The starting design is a 66-residue helical minibinder that lays its first two helices, and the loop between them, against a Legionella RNA 2',3'-cyclic phosphodiesterase.

Target sequence: MMQTIRSFFAIMLAPAVQVDMSTRLSTIKHAVPAPNIRWVKIEHLHITLQFLNILKSECVPQLIKNIQKTLKNTPSFQLEIGALEWFPTPSHPKILSFTVEPLSILNDLSASIGHELTAMNIPIENRPFRAHMTLGRLAPHHHLPDTVDLSQIKLPPIPSITINELFFIESKPQAEGSNYSPLARFRLRV

Starting binder: MDFEEVFKDLEYQVKYGLQGDDLWETLEDTLVEVVKSGEIDSEYIYLFKKLAEEQGIDFDFYYKNQ

The binder's loop rests Leu18 on the target's Phe87, Pro88, Lys94 and Ile95. Its second helix offers Asp21, Asp22 and Asp29 to the target's Arg137 and Arg38, while Asp9 on its first helix pairs with the target's Lys94. All structures and binding effects here come from evaluating computer models, not from measurement. Each step edits the best design so far, the template, and is compared with it.

The first step changes valine 14 to asparagine, leucine 18 to tryptophan, aspartate 29 to glutamate and glutamate 33 to valine, and is expected to reduce affinity sharply. The bulky tryptophan misses the target's Pro88, and the valine gives up Pro140. The other two edits preserve their contacts, so the visible changes seem small for such a drop.

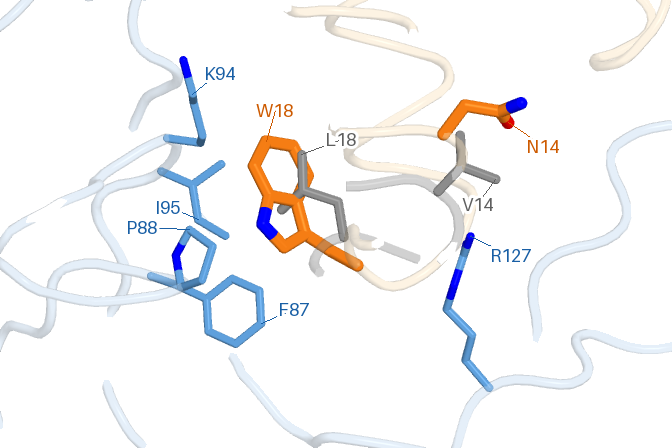
Leucine 18 to tryptophan and valine 14 to asparagine near the target's Phe87, Ile95 and Arg127, with old side chains gray, new ones orange and target residues blue. In every panel, a dashed line is a polar contact in that particular model; a bond that most other predictions lack is treated as absent in the text.

Next come lysine 15 to glutamate, leucine 18 to phenylalanine, and aspartates 21 and 22 each to glutamate. Together they are expected to reduce affinity. The phenylalanine loses the target's Ile95 and a backbone hydrogen bond to Arg127, while the binder's Glu21 no longer pairs with Arg137. Larger side chains may fit poorly around this loop.

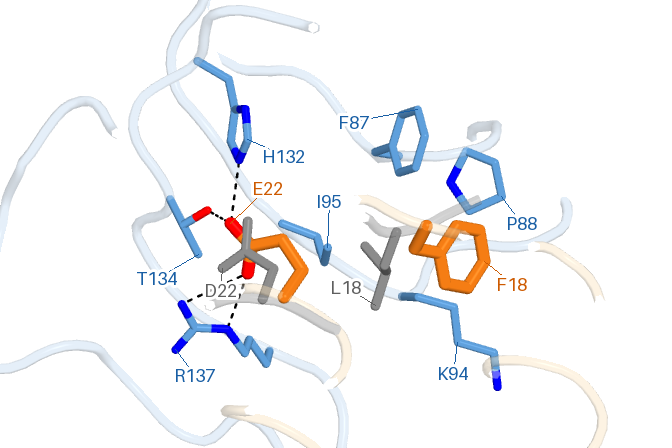
Aspartate 22 to glutamate and leucine 18 to phenylalanine, with the target's Phe87, Ile95, His132 and Arg137.

Changing methionine 1 to glutamine and leucine 18 to proline is expected to leave affinity about the same. Proline still touches the target's Phe87, Lys94 and Ile95, though the hydrogen bond to Arg127 goes. A compact nonpolar residue seems enough here, but the starting design remains the template.

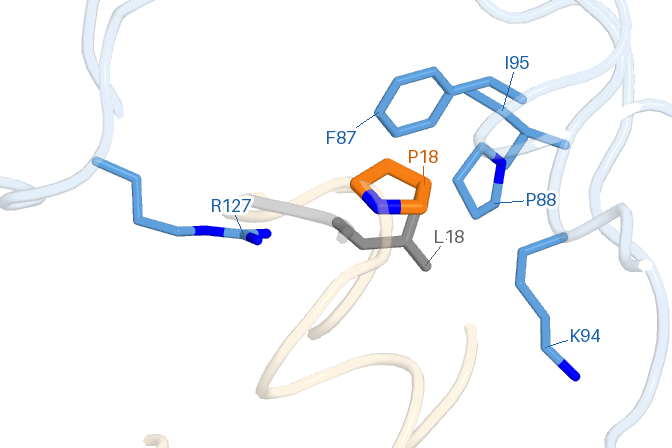
Leucine 18 to proline, with the target's Phe87, Lys94, Ile95 and Arg127.

With aspartate 22 to glutamate and glutamate 25 to phenylalanine, the expectation is reduced affinity. The binder's Glu22 keeps the aspartate's partners, but Phe25 cannot hydrogen-bond to the target's Ser178. The whole binder shifts, breaking hydrogen bonds to the target's His46, Arg127 and Pro128.

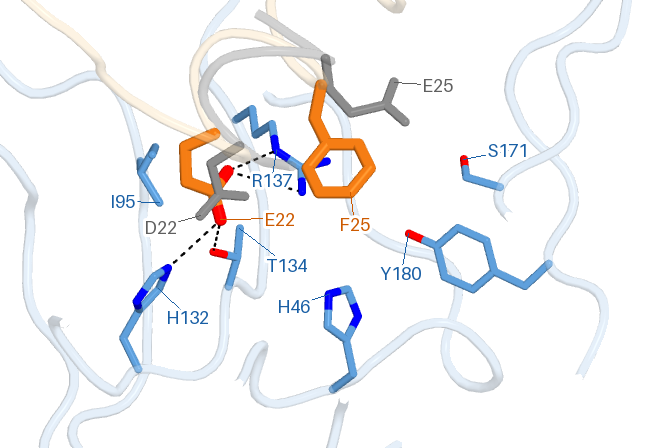
Aspartate 22 to glutamate and glutamate 25 to phenylalanine, with the target's His132, Thr134 and Arg137.

Tyrosine 12 to tryptophan, paired with tryptophan 24 to aspartate, is expected to enhance affinity. The new ring at 12 lies against the target's His92, as the old one did. Asp24 retains contact with the target's Arg6 and Phe51 and adds a salt bridge to Arg6, which the binder's Glu28 now also reaches. Supplying that arginine with negative charge is a plausible reason, though neither edit is tested alone. Both enter the template.

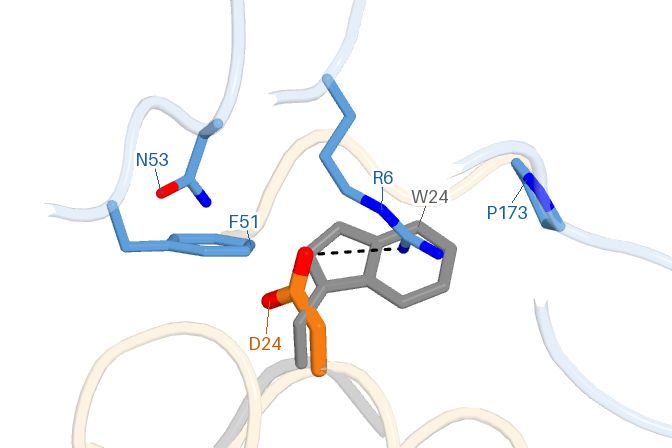
Tryptophan 24 to aspartate, with the target's Arg6 and Phe51.

The next step combines aspartate 21 to arginine, glutamate 25 to aspartate, glutamate 28 to glutamine and aspartate 29 to glutamate, and is expected to reduce affinity. The arginine reaches the target's Phe8 and Tyr180, and both new acids pair with Arg137. However, the binder's Asp22 loses that partner and Gln28 drops the bridge to Arg6. A positive charge may also be unwelcome on so basic a surface.

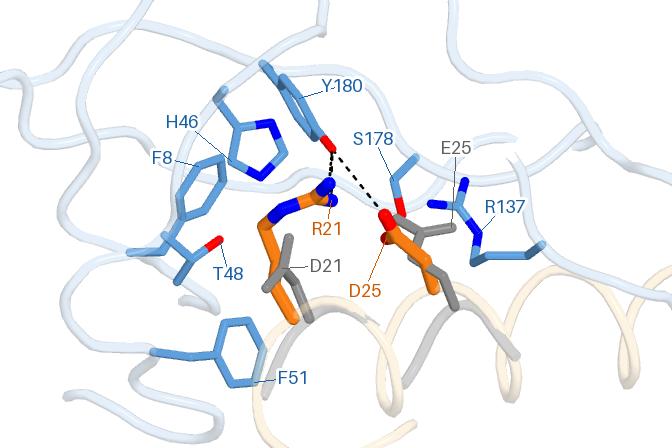
Aspartate 21 to arginine and glutamate 25 to aspartate, with the target's Phe8, Phe51, Arg137 and Tyr180.

Reduced affinity is expected from glutamine 13 to tyrosine with glycine 20 to alanine. The tyrosine leaves the target's Pro88 and His92 for Pro140 and the Leu138 backbone. The alanine touches the target's Phe51 and Glu125, but its loop neighbours Leu18 and Gln19 each lose a contact, perhaps because the loop must adjust.

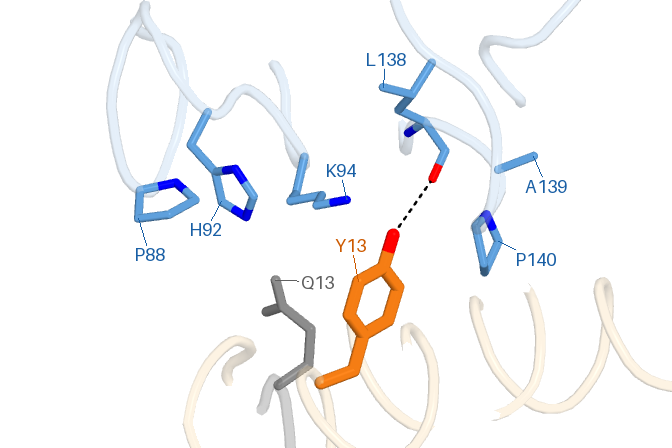
Glutamine 13 to tyrosine, with the target's Pro88, His92, Leu138 and Pro140.

Glutamine 13 to histidine, aspartate 21 to proline, glutamate 33 to aspartate and glutamine 55 to asparagine are together expected to enhance affinity. The histidine nestles against the target's Pro88, His92 and Lys94. The proline trades hydrogen bonds to His46 and Thr48 for packing against the target's Phe8, Thr48 and Phe51, a largely aromatic patch that should suit a nonpolar ring. Asp33 gains a salt bridge to the target's Arg38, and Asn55 keeps a backbone bond to its Asn53. The credit cannot be divided, and all four join the template.

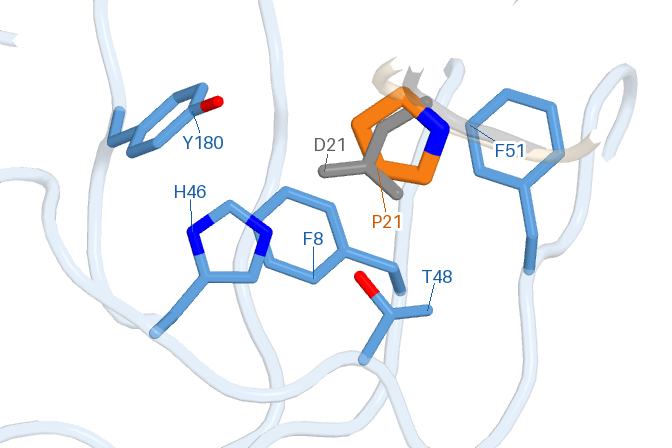
Aspartate 21 to proline, with the target's Phe8, His46, Thr48 and Phe51.

A step of aspartate 9 to glycine, proline 21 to serine, glutamate 25 to arginine and tyrosine 62 to phenylalanine is expected to reduce affinity greatly. Glycine abandons the target's His92 and Lys94. Serine restores the hydrogen bonds at 21 but loses the target's Phe8, and the new arginine sets a positive charge against Arg137 where there was a salt bridge. Any of these could contribute.

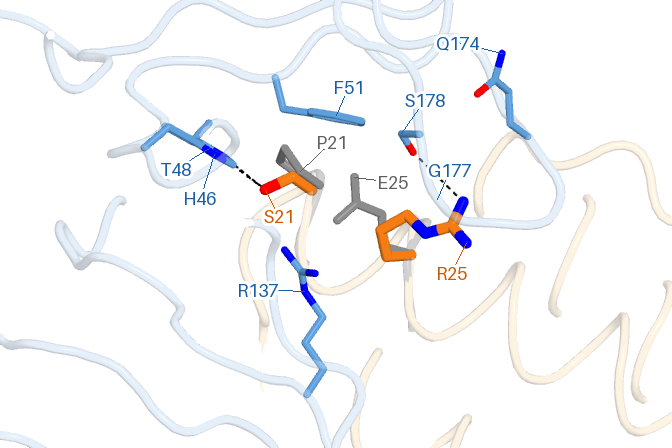
Proline 21 to serine and glutamate 25 to arginine, with the target's His46, Thr48, Phe51 and Arg137.

For aspartate 9 to alanine, glutamine 19 to glutamate, glutamate 25 to tyrosine and glutamate 28 to serine, a large reduction in affinity is expected. The binder loses the salt bridges these positions made to the target's Lys94, Arg137 and Arg6. Its one new acid lands beside the target's Glu125, where like charges probably repel.

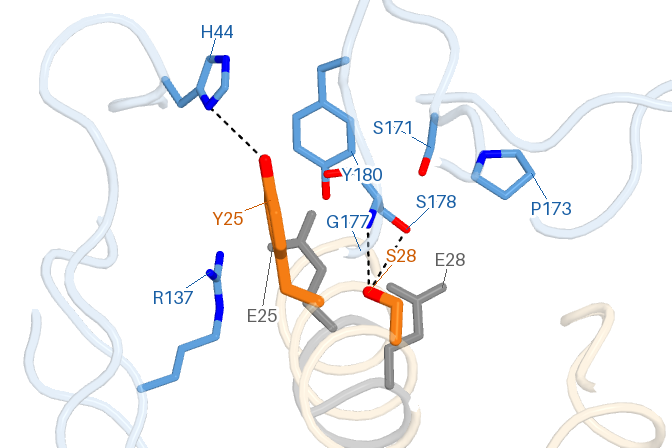
Glutamate 25 to tyrosine and glutamate 28 to serine, with the target's Arg137, Gly177, Ser178 and Tyr180.

Lysine 8 to glutamate and isoleucine 57 to valine are expected to make little difference to affinity. The lysine had no lasting contact and the isoleucine only grazed the target's Arg6, so there was little to lose. The template is unchanged.

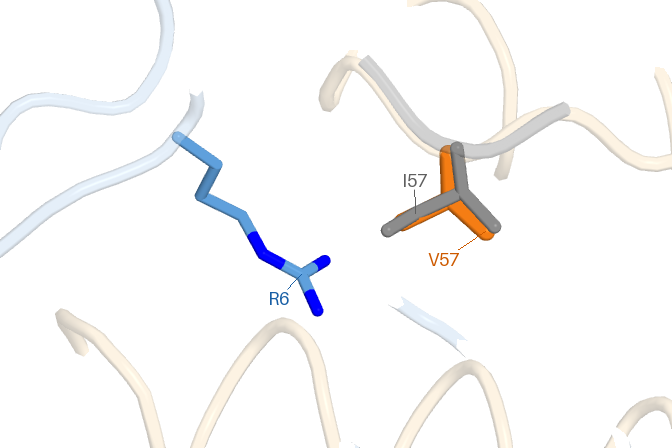
Isoleucine 57 to valine, with the target's Arg6.

Valine 6 to serine, leucine 18 to isoleucine, aspartate 22 to proline and isoleucine 57 to valine are expected to reduce affinity severely. The model finds no reliable placement for the binder, so new contacts cannot be read. Proline cannot supply the aspartate's hydrogen bonds to the target's His132 and Thr134 and might distort the helix, but the cause remains uncertain.

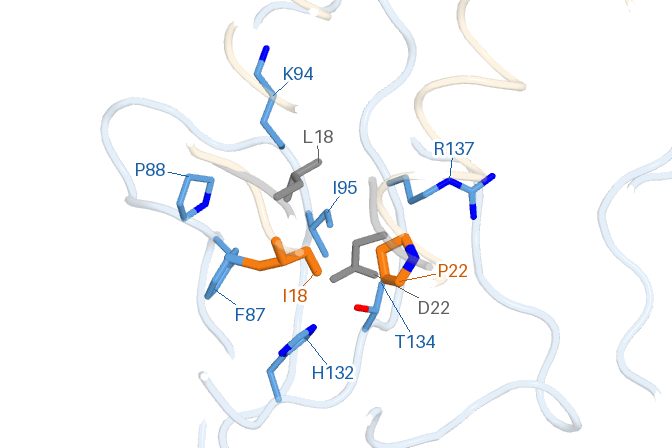
Leucine 18 to isoleucine and aspartate 22 to proline, with the target's Phe87, Ile95, His132 and Thr134.

Affinity is expected to hold roughly steady with glutamate 25 to alanine, glutamate 28 to glutamine, threonine 30 to valine and glycine 56 to tyrosine. Salt bridges to the target's Arg137, Arg6 and Lys94 disappear, while the valine stays on Pro140. The tyrosine adds packing against the target's Asn53 and Ile54 and a backbone bond to Arg6, which may compensate. These edits are not kept, but they suggest that the acids at 25 and 28 are replaceable.

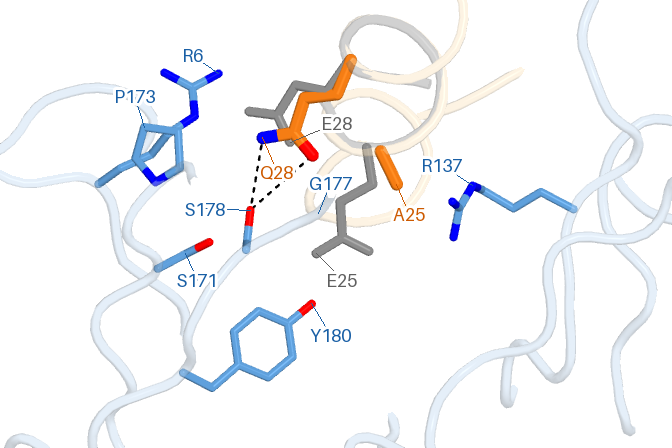
Glutamate 25 to alanine and glutamate 28 to glutamine, with the target's Arg6, Arg137 and Ser178.

Another step brings aspartate 24 to glycine, glutamate 28 to asparagine, aspartate 29 to leucine and glutamine's replacement at 55, asparagine, to glutamate. It is expected to reduce affinity substantially. Both bridges to the target's Arg6 go, as does the one from position 29 to Arg137, while Glu55 keeps its backbone bond. Glycine also gives up the target's Phe51 and may loosen the helix.

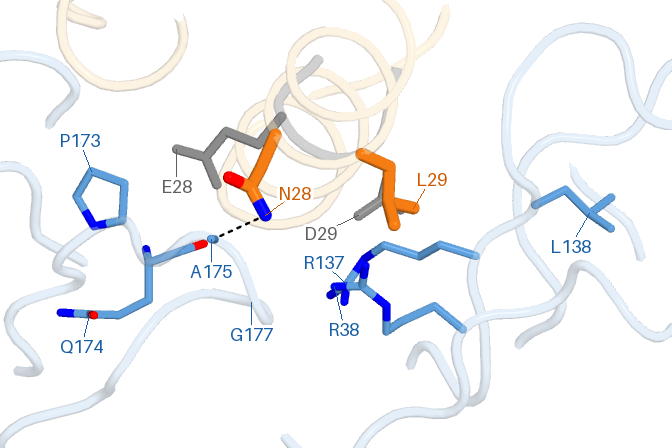
Glutamate 28 to asparagine and aspartate 29 to leucine, with the target's Arg38, Arg137 and Gln174.

Glutamate 5 to serine, glycine 17 to valine, aspartate 24 to serine and tyrosine 62 to lysine are expected to reduce affinity. The valine gains the target's Phe87 and Pro88, and the lysine bonds to its Gln174 backbone, but the binder's Trp12 slips off Pro88 and His92. Ser24 loses the target's Phe51 and the bridge to Arg6, again hinting that aspartate matters there.

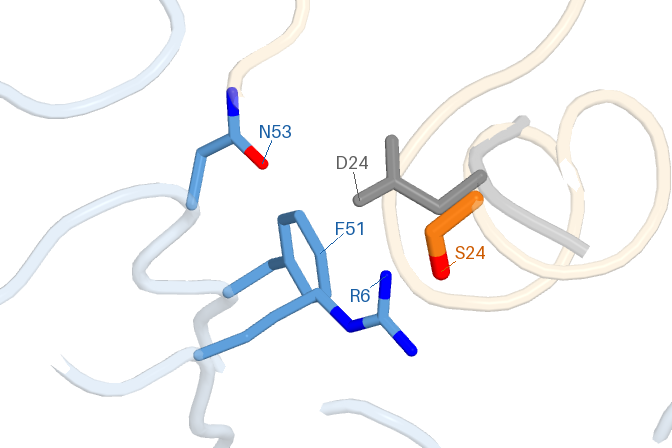
Aspartate 24 to serine, with the target's Arg6 and Phe51.

Combining proline 21 to glutamine with aspartate 29 to glutamate is expected to reduce affinity by a wide margin. The contacts do not explain this well: the glutamine keeps the target's Phe8 and Phe51 and bonds to His46 and Thr48, while the glutamate bridges both Arg38 and Arg137. Proline's rigidity near the start of the helix may matter, or the longer acid may fit poorly.

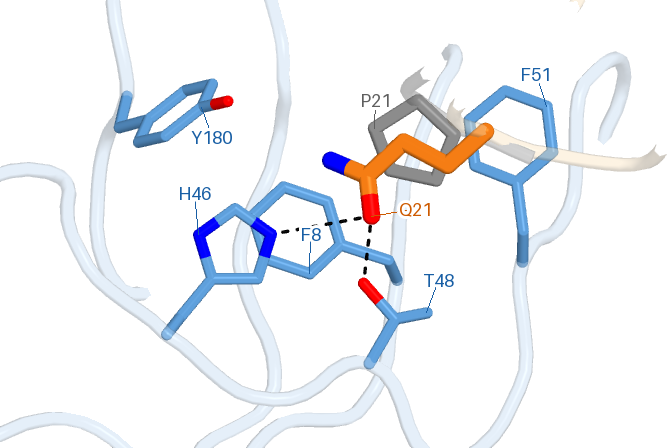
Proline 21 to glutamine, with the target's Phe8, His46, Thr48 and Phe51.

Swapping aspartate 9 to glutamate and glutamate 28 to aspartate is expected to reduce affinity. Both salt bridges survive, but Glu9 loses the hydrogen bond to the target's His92, and the binder's Trp12 and His13 leave Pro88. Side-chain length appears to count as well as charge.

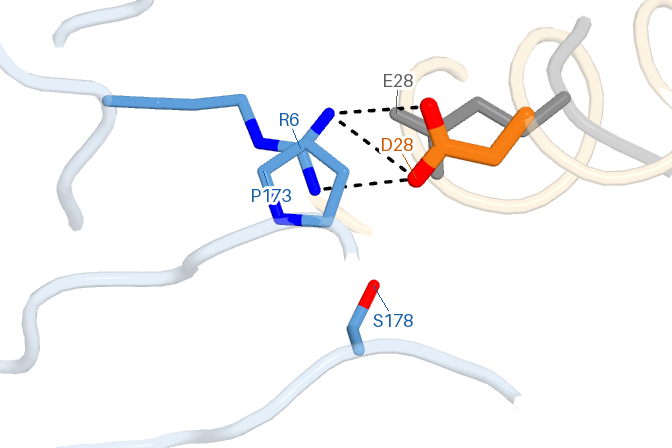
Glutamate 28 to aspartate, with the target's Arg6, Pro173 and Ser178.

The best design overall carries Trp12, His13, Pro21, Asp24, Asp33 and Asn55. Its modelled interface is confident, and it is expected to have much higher affinity than the starting design.

Final binder: MDFEEVFKDLEWHVKYGLQGPDLDETLEDTLVDVVKSGEIDSEYIYLFKKLAEENGIDFDFYYKNQ

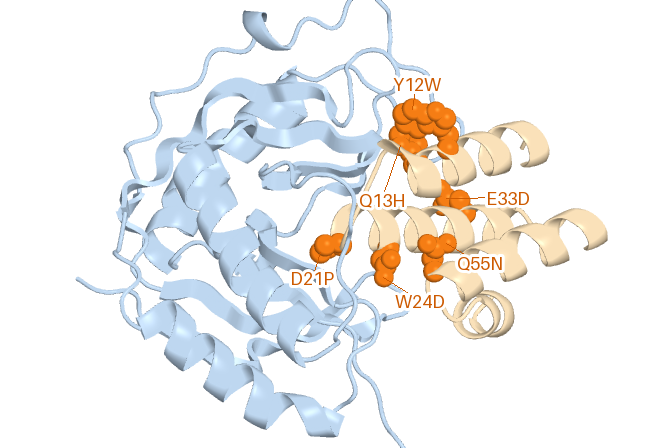
The final complex, with the target pale blue, the binder pale orange and the side chains that differ from the start as orange spheres.

The predictions favor a binder that meets this target's basic residues with well-placed acids: Asp9 for the target's Lys94, Asp24 for Arg6, Asp29 for Arg137 and Asp33 for Arg38. The binder's Asp22 supplies hydrogen bonds to the target's His132 and Thr134, while Glu25 and Glu28 look more negotiable. For packing, the models favor the binder's Trp12 and His13 against the target's Pro88 and His92, leucine or proline at 18 against Phe87 and Ile95, and proline at 21 against Phe8 and Phe51.

Most of this evidence comes from combined edits, so the cautions are tentative. The predictions argue against aromatic residues at binder positions 18 and 25, arginine at 21 or 25, an acid at 19, removing several acids at once without new contacts to compensate, and lengthening the aspartates at 9, 22 or 29, even when their salt bridges survive.